# Substitutions in a minibinder against a HEPN domain-containing protein

The target is a HEPN domain-containing protein from Anaerolineae.

Target sequence: MSEAKTDEVRAWLNKSHHDLEAAEWLLARPKPLTTAAGFHAQQAAEKALKAYLTWQEQPFGKTHSLVALVGQCMHFEQEFATLRQAATTLTPYAVASRYPGDLPELSEEEAREAVALARQVWDFVLSRFPTSLDLP

Starting binder: MAREEFEAKLAKLTPDERETIEARIAGLGYEDIVEVHAELVRRFPNVPPGAMAYYLRRLLRERARQ

Predicted complex (target, then binder):
Amino acid sequence: MSEAKTDEVRAWLNKSHHDLEAAEWLLARPKPLTTAAGFHAQQAAEKALKAYLTWQEQPFGKTHSLVALVGQCMHFEQEFATLRQAATTLTPYAVASRYPGDLPELSEEEAREAVALARQVWDFVLSRFPTSLDLP
Amino acid sequence: MAREEFEAKLAKLTPDERETIEARIAGLGYEDIVEVHAELVRRFPNVPPGAMAYYLRRLLRERARQ
Repeated sequence: MSEAKTDEVRAWLNKSHHDLEAAEWLLARPKPLTTAAGFHAQQAAEKALKAYLTWQEQPFGKTHSLVALVGQCMHFEQEFATLRQAATTLTPYAVASRYPGDLPELSEEEAREAVALARQVWDFVLSRFPTSLDLP
Repeated sequence: MAREEFEAKLAKLTPDERETIEARIAGLGYEDIVEVHAELVRRFPNVPPGAMAYYLRRLLRERARQ
């Protein structure tokens, strides 16, 4: 694996981790920002899966579909199937509201679930890389 | 906006329109949900974009729990 490709993998993982931290912070507020947390949870999962596909040198296009990304990952490791439910649950959070009142806010329970699922995706993806990588 | 208000906006869909949307989501494979949402908003203009997003969220959550 070239140094340039390894750097690209790290860049995806760093961006994913930042989204995950943002989601956790938004949820932890005294009054959580639940919809923003859900959006960042979806973004974290998406970028983590893209990091894995980058590692496998598999093109993935300009997709936001977590279900498609999990399906592509399964071509390399069947165990990615365990993420299918998380991918389906997180998928709609890519559709962001731009205006007040345009979309109902996620409940605190929905946001908590989204962040937990994003953490699940992150942990799983991280576990698939060799320990020789200096990962975030 | 309360969930009941979004449900009221969805009530404007006919049963055939609901079946069409539900089939589209049930058959969702590799397609981008952001683009599918834009498609459905164009096809069903009597449903505001937010109500459509709420509906898709509900359908995908139901699918995930199967």

All structures and binding effects described here are computational predictions, with no experimental measurement behind them.

## 1. G50Y and R65K

This pair is predicted to be deleterious. In the starting design, the first reference, binder Gly50 in helix 4 lies at the edge of target Asp102 and Leu103, while binder Arg65 has no stable partner. The variant cannot be placed reliably on the target. Tyrosine may crowd the target loop, but the substitutions are not separated.

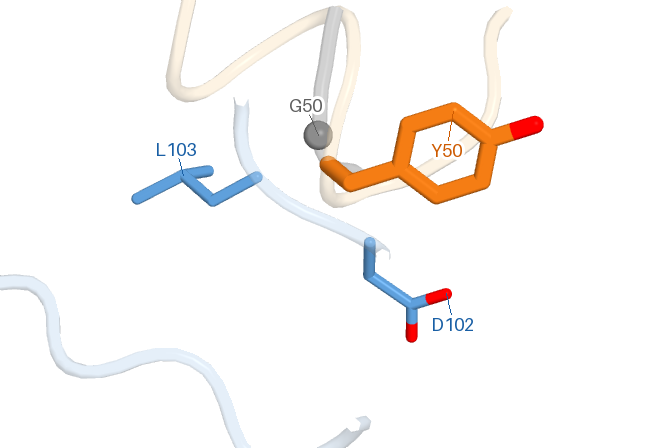
G50Y beside target Asp102 and Leu103, with the old side chain gray, the new one orange and target residues blue. Each close-up shows one of several predicted models, with close polar atoms joined by dashes; the description keeps to bonds found in a majority of the models.

## 2. R57K and L60F

The predicted effect is negative. In binder helix 4, Arg57 rests against target Pro92, Tyr93 and Leu106, and Leu60 against target Thr91 and Pro92. The variant has no dependable binding position, so its contacts cannot show which substitution is responsible.

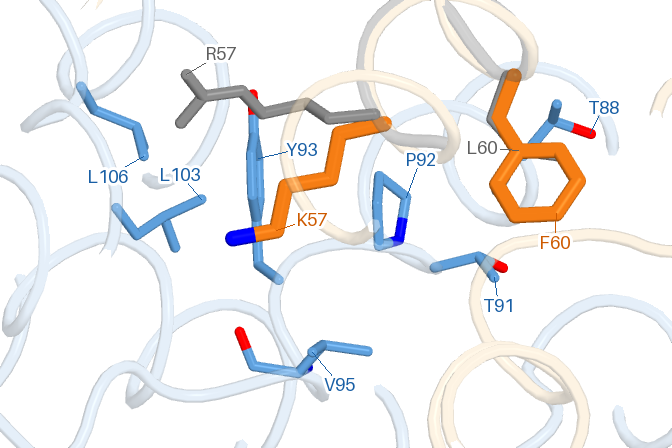
R57K and L60F laid onto the reference pose, near target Thr91, Pro92, Tyr93 and Leu106.

## 3. L60F

Alone, L60F is predicted to be beneficial, and it enters the reference. Binder Phe60 keeps target Thr91 and Pro92 and also reaches Thr88, suggesting that the ring covers this helical surface better than leucine. Elsewhere, the binder gains contact with target Thr63 and Leu103, while its Ile33 loses target Val95 and its Ala64 loses target Thr89. The result points to R57K as the liability in step 2.

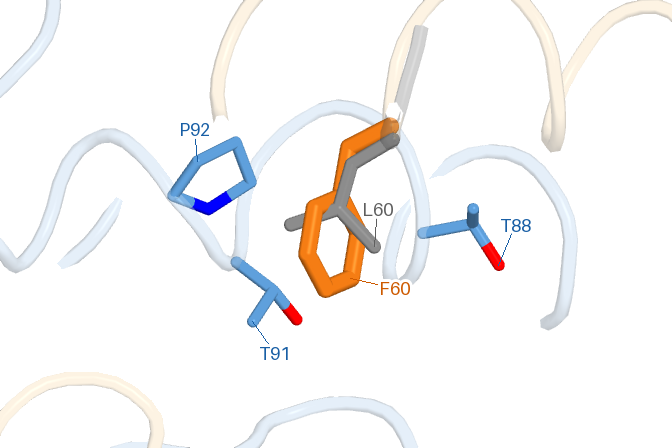
L60F with target Thr88, Thr91 and Pro92.

## 4. L56V and A64L

Together these helix 4 substitutions are predicted to be harmful. Binder Val56 loses the leucine's faint contact with target Pro92. Binder Ala64 meets target Thr88 and hydrogen-bonds through its backbone to Gln85; leucine touches both, plus Thr89, but lacks the bond. Binder Ala53 and Arg57 also lose target Leu103, so wider local contact may come at a cost elsewhere.

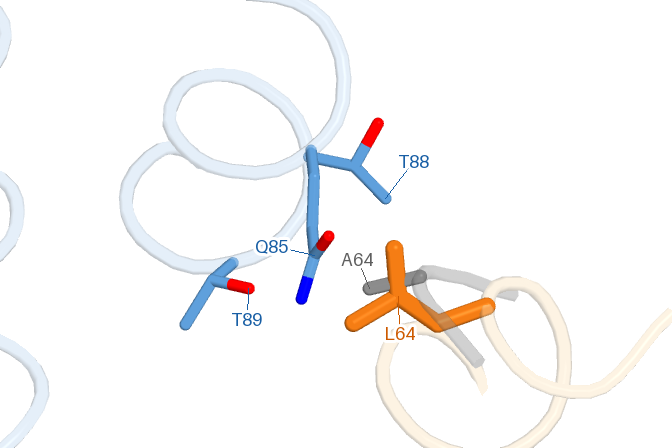
A64L with target Gln85, Thr88 and Thr89.

## 5. Y30G and R63L

The predicted effect is positive, and both substitutions are carried forward. Binder loop residue Tyr30 lies against target Ala68, and Arg63 in helix 4 against target Thr88; their replacements only graze these partners. Binder Ile33 regains target Val95, while binder Ala53 loses target Leu103. The contacts offer no clear explanation, although glycine may let the loop settle more easily.

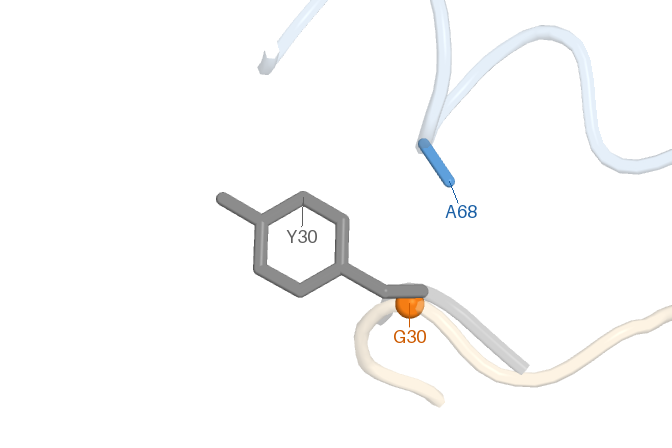
Y30G beside target Ala68.

## 6. R57Q and L63I

This combination is predicted to be neutral, and the reference is unchanged. Binder Gln57 retains target Pro92 and Tyr93 but gives up the arginine's contact with Leu106 and its hydrogen bond to the Pro104 backbone. Binder Ile63 sits more firmly on target Thr88 than leucine does. Either the lost contacts are dispensable here or the two effects cancel.

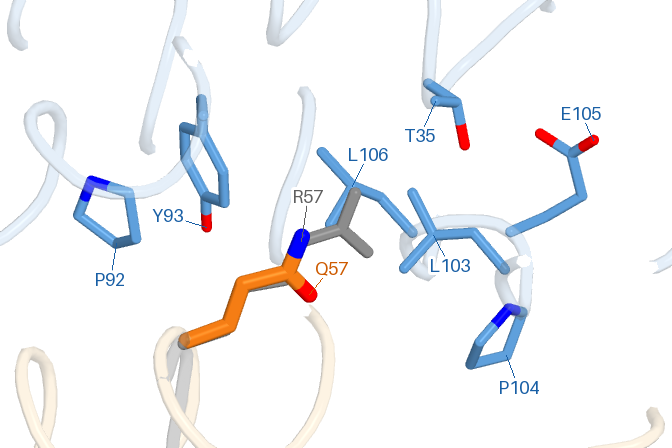
R57Q with target Pro92, Tyr93, Pro104 and Leu106.

## 7. G30D and L40A

The step is predicted to be deleterious. Binder Asp30 brushes target Thr63 as well as Ala68, the glycine's only neighbor. Position 40, in binder helix 3, has no lasting target contact before or after. Reduced loop freedom or weaker packing within the binder could be responsible, but the interface contacts do not decide.

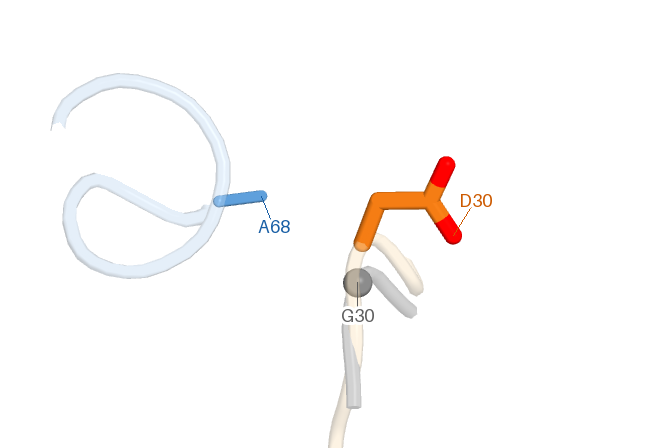
G30D beside target Ala68.

## 8. E31D and R65K

These conservative substitutions are predicted to be helpful, and both join the reference. Binder loop position 31 stays at the fringe of target Ser65, and binder position 65 remains without a steady partner. Both charges are preserved, and the contacts leave the gain unexplained. The acceptance of Lys65 makes G50Y the likelier problem in step 1.

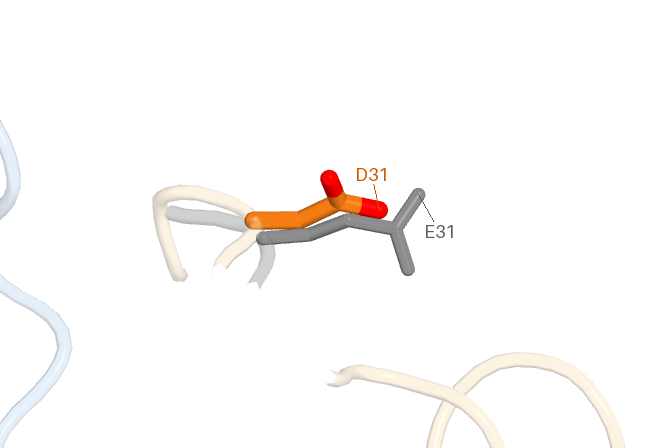
E31D, with no target residue close enough to be drawn.

## 9. D32T and I33S

The predicted effect of this pair is negative. In the binder loop, Thr32 keeps the aspartate's contact with target His64 and adds Thr63. In helix 3, Ile33 covers target Thr91 and Val95, whereas serine keeps only Thr91 and hydrogen-bonds to its backbone. The binder also gains contacts with target Ser65, but its Phe60 loses target Thr88. The new interactions may not repay the lost nonpolar packing.

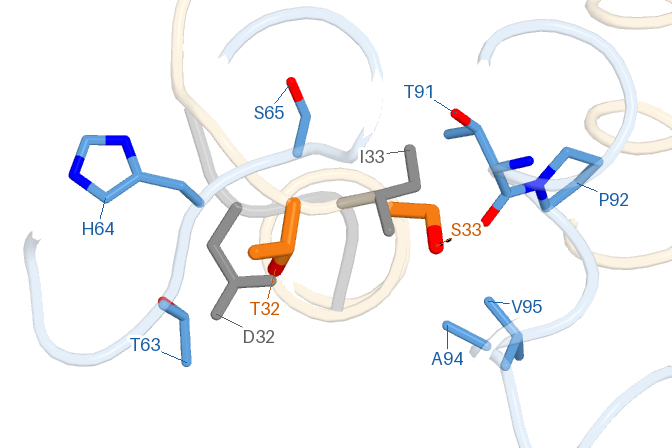
D32T and I33S with target Thr63, His64, Thr91 and Val95.

## 10. R57H

This substitution is predicted to be strongly deleterious. Binder Arg57 spans target Pro92, Tyr93, Leu103 and Leu106 and hydrogen-bonds to the Pro104 backbone. Histidine retains only Pro92 and Tyr93. Glutamine keeps the same partners in the neutral step 6, so lost reach may not be the whole explanation; the rigid ring may also fit poorly.

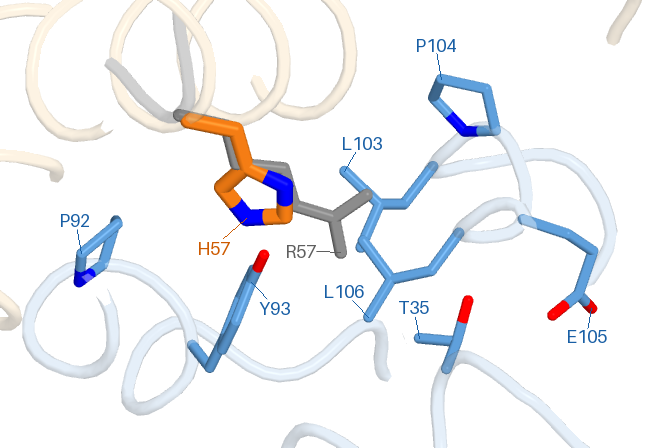
R57H with target Pro92, Tyr93, Leu103, Pro104 and Leu106.

## 11. P48S and R57V

The pair is predicted to be harmful. Serine at binder loop position 48 loses the proline's marginal contact with target Asp102. Binder Val57 holds target Pro92 and Tyr93 but lacks the arginine's links to Leu103, Pro104 and Leu106. A short, branched side chain plausibly suits this site poorly, though removing the proline may contribute.

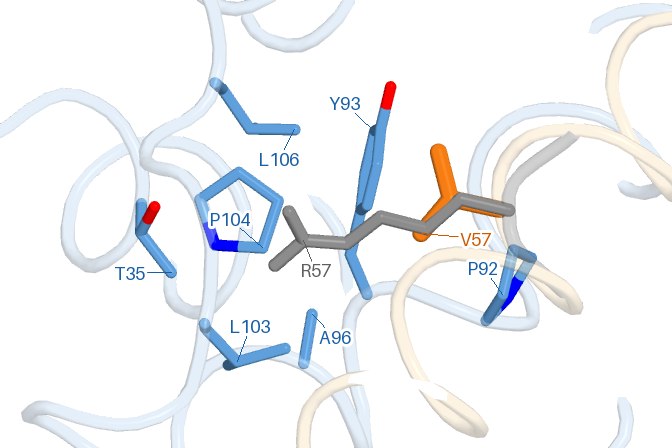
R57V with target Pro92, Tyr93, Leu103, Pro104 and Leu106.

## 12. G30Y and A64N

Here the predicted effect is negative. Binder Gly30 skims target Thr63, Ser65 and Ala68, while the restored tyrosine lies against Ala68 and Gln72. Binder Asn64 keeps the alanine's contact with target Thr88 and adds hydrogen bonds to Thr89 and the Gln85 backbone. Binder Leu63 also closes on target Thr88. These additions do not explain the decline, which is consistent with a preference for small residues at one or both positions.

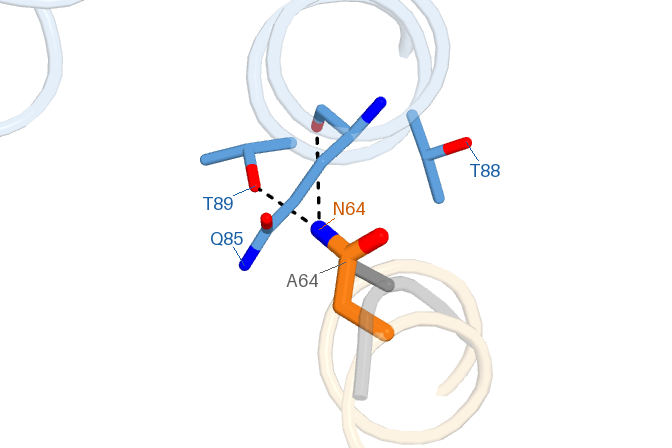
A64N with target Gln85, Thr88 and Thr89.

## 13. R57I and F60L

A large negative effect is predicted. Binder Ile57 touches target Pro92 and Ala96, abandoning Tyr93 and the Leu103–Leu106 loop. Binder Leu60 keeps target Thr91 and Pro92 but loses Thr88, reversing the gain of step 3. New contacts from binder Gly30 to target Ser65 and binder His37 to target Tyr99 apparently cannot offset the thinner packing along helix 4.

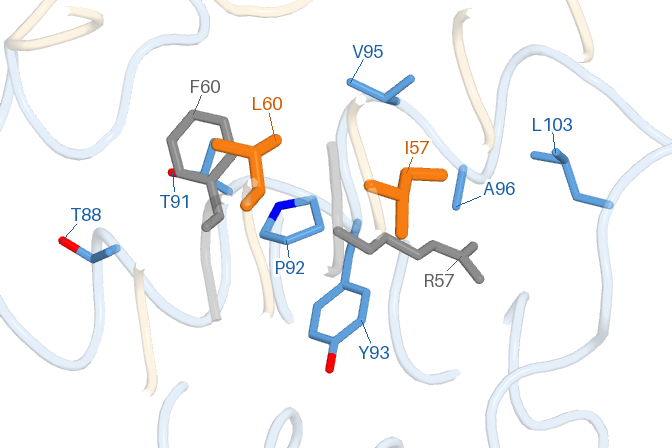
R57I and F60L with target Thr88, Thr91, Pro92, Tyr93 and Ala96.

## 14. D31L

D31L is predicted to be deleterious. Aspartate and leucine at this binder loop position both make only glancing contact with target Ser65, so the contacts give no reason. A polar residue may suit the loop better than a hydrophobic one with little target surface to cover.

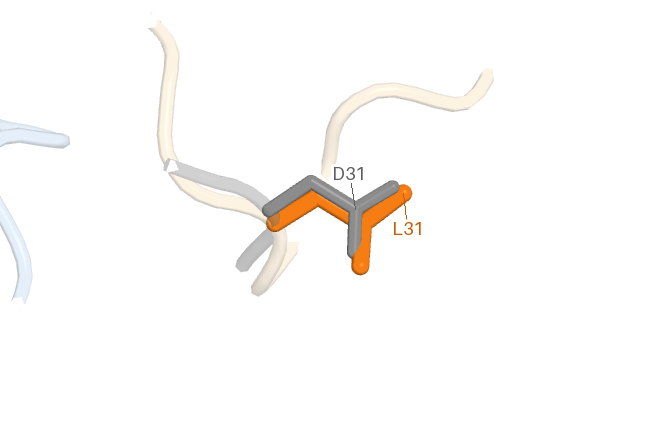
D31L, with no target residue near enough to be shown.

## 15. L63E

This substitution is predicted to be harmful. Binder Glu63 engages target Thr88 more closely than leucine does, but forms no salt bridge. The cost may come from placing a charge against a neutral surface, which would also fit the gain when Arg63 is replaced in step 5.

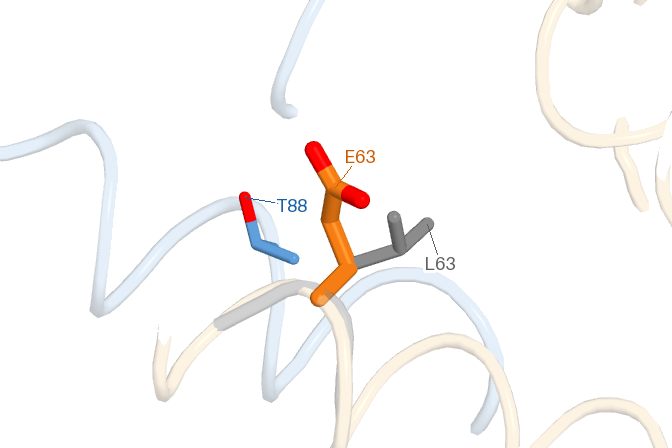
L63E beside target Thr88.

## 16. G50F and L56V

The combination is predicted to be strongly harmful. Binder Gly50 hydrogen-bonds through its backbone to target Asp102; phenylalanine presses against that residue without the bond. Binder position 56 remains marginal to target Pro92. Binder Asp32 loses target His64, and binder Arg57 loses target Leu103. As in step 1, a ring at position 50 may obstruct close approach, although L56V also appears in the unfavorable step 4.

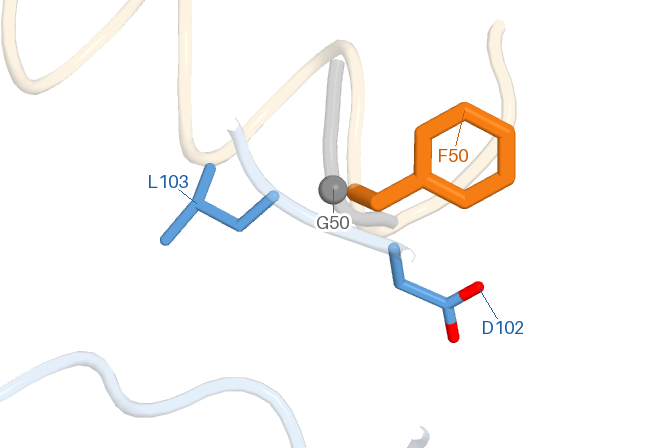
G50F with target Asp102 and Leu103.

## 17. P49I and F60L

The predicted effect is strongly negative. Binder position 49, at the start of helix 4, only grazes target Asp102 as either residue. Binder Leu60 again loses target Thr88, and binder Arg57 loses target Leu103, while binder Gly30 gains a backbone hydrogen bond to target Ser65. Step 3 suggests that removing the phenylalanine explains part of the decline; the proline's share is unresolved.

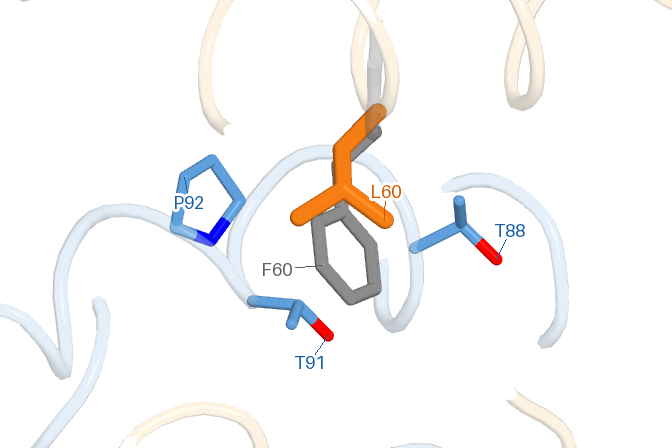
F60L with target Thr88, Thr91 and Pro92.

## Final design and target preferences

The best design is the reference from step 8, carrying Y30G, E31D, L60F, R63L and R65K. It is predicted to bind far better than the starting design, with a confidently modelled interface.

Final binder: MAREEFEAKLAKLTPDERETIEARIAGLGGDDIVEVHAELVRRFPNVPPGAMAYYLRRLFRELAKQ

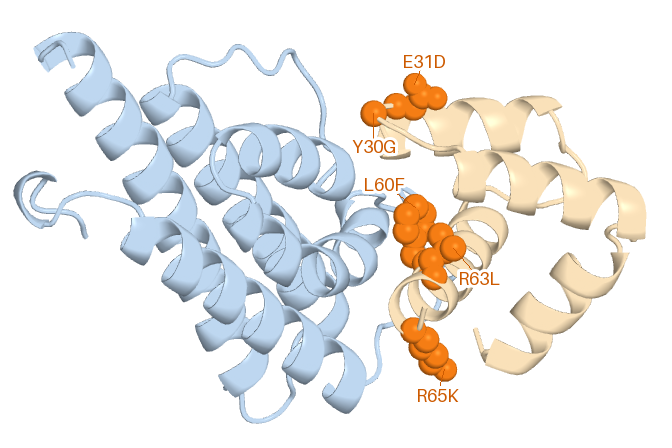
The final complex, with the target pale blue, the binder pale orange and side chains that differ from the start as orange spheres.

The predictions favor an interface built on binder helix 4. Position 60 is best served by an aromatic ring covering target Thr88, Thr91 and Pro92, and Phe60 is the only gain isolated by a single substitution. Position 57 favors arginine, which links target Pro92 and Tyr93 to the Leu103–Leu106 loop; only glutamine, paired with L63I, matches it. Glycine at 50 appears to allow a close backbone approach to target Asp102.

Nonpolar Ile33 on target Thr91 and Val95 appears worth keeping. Other modelled binder contacts go untested: Val34 with target His64 and Ala94, His37 with target Val95, Phe6 and Tyr54 around target Pro104, and salt bridges from Arg3 to target Glu110 and from Arg61 to target Glu110 and Glu113.

At the binder's margins, the predictions favor aspartate over leucine at 31, a nonpolar residue at 63 and, more tentatively, small residues at 30 and 64. They argue against rings at 50, against lysine, histidine or branched residues at 57, and against assuming that added contacts improve a design.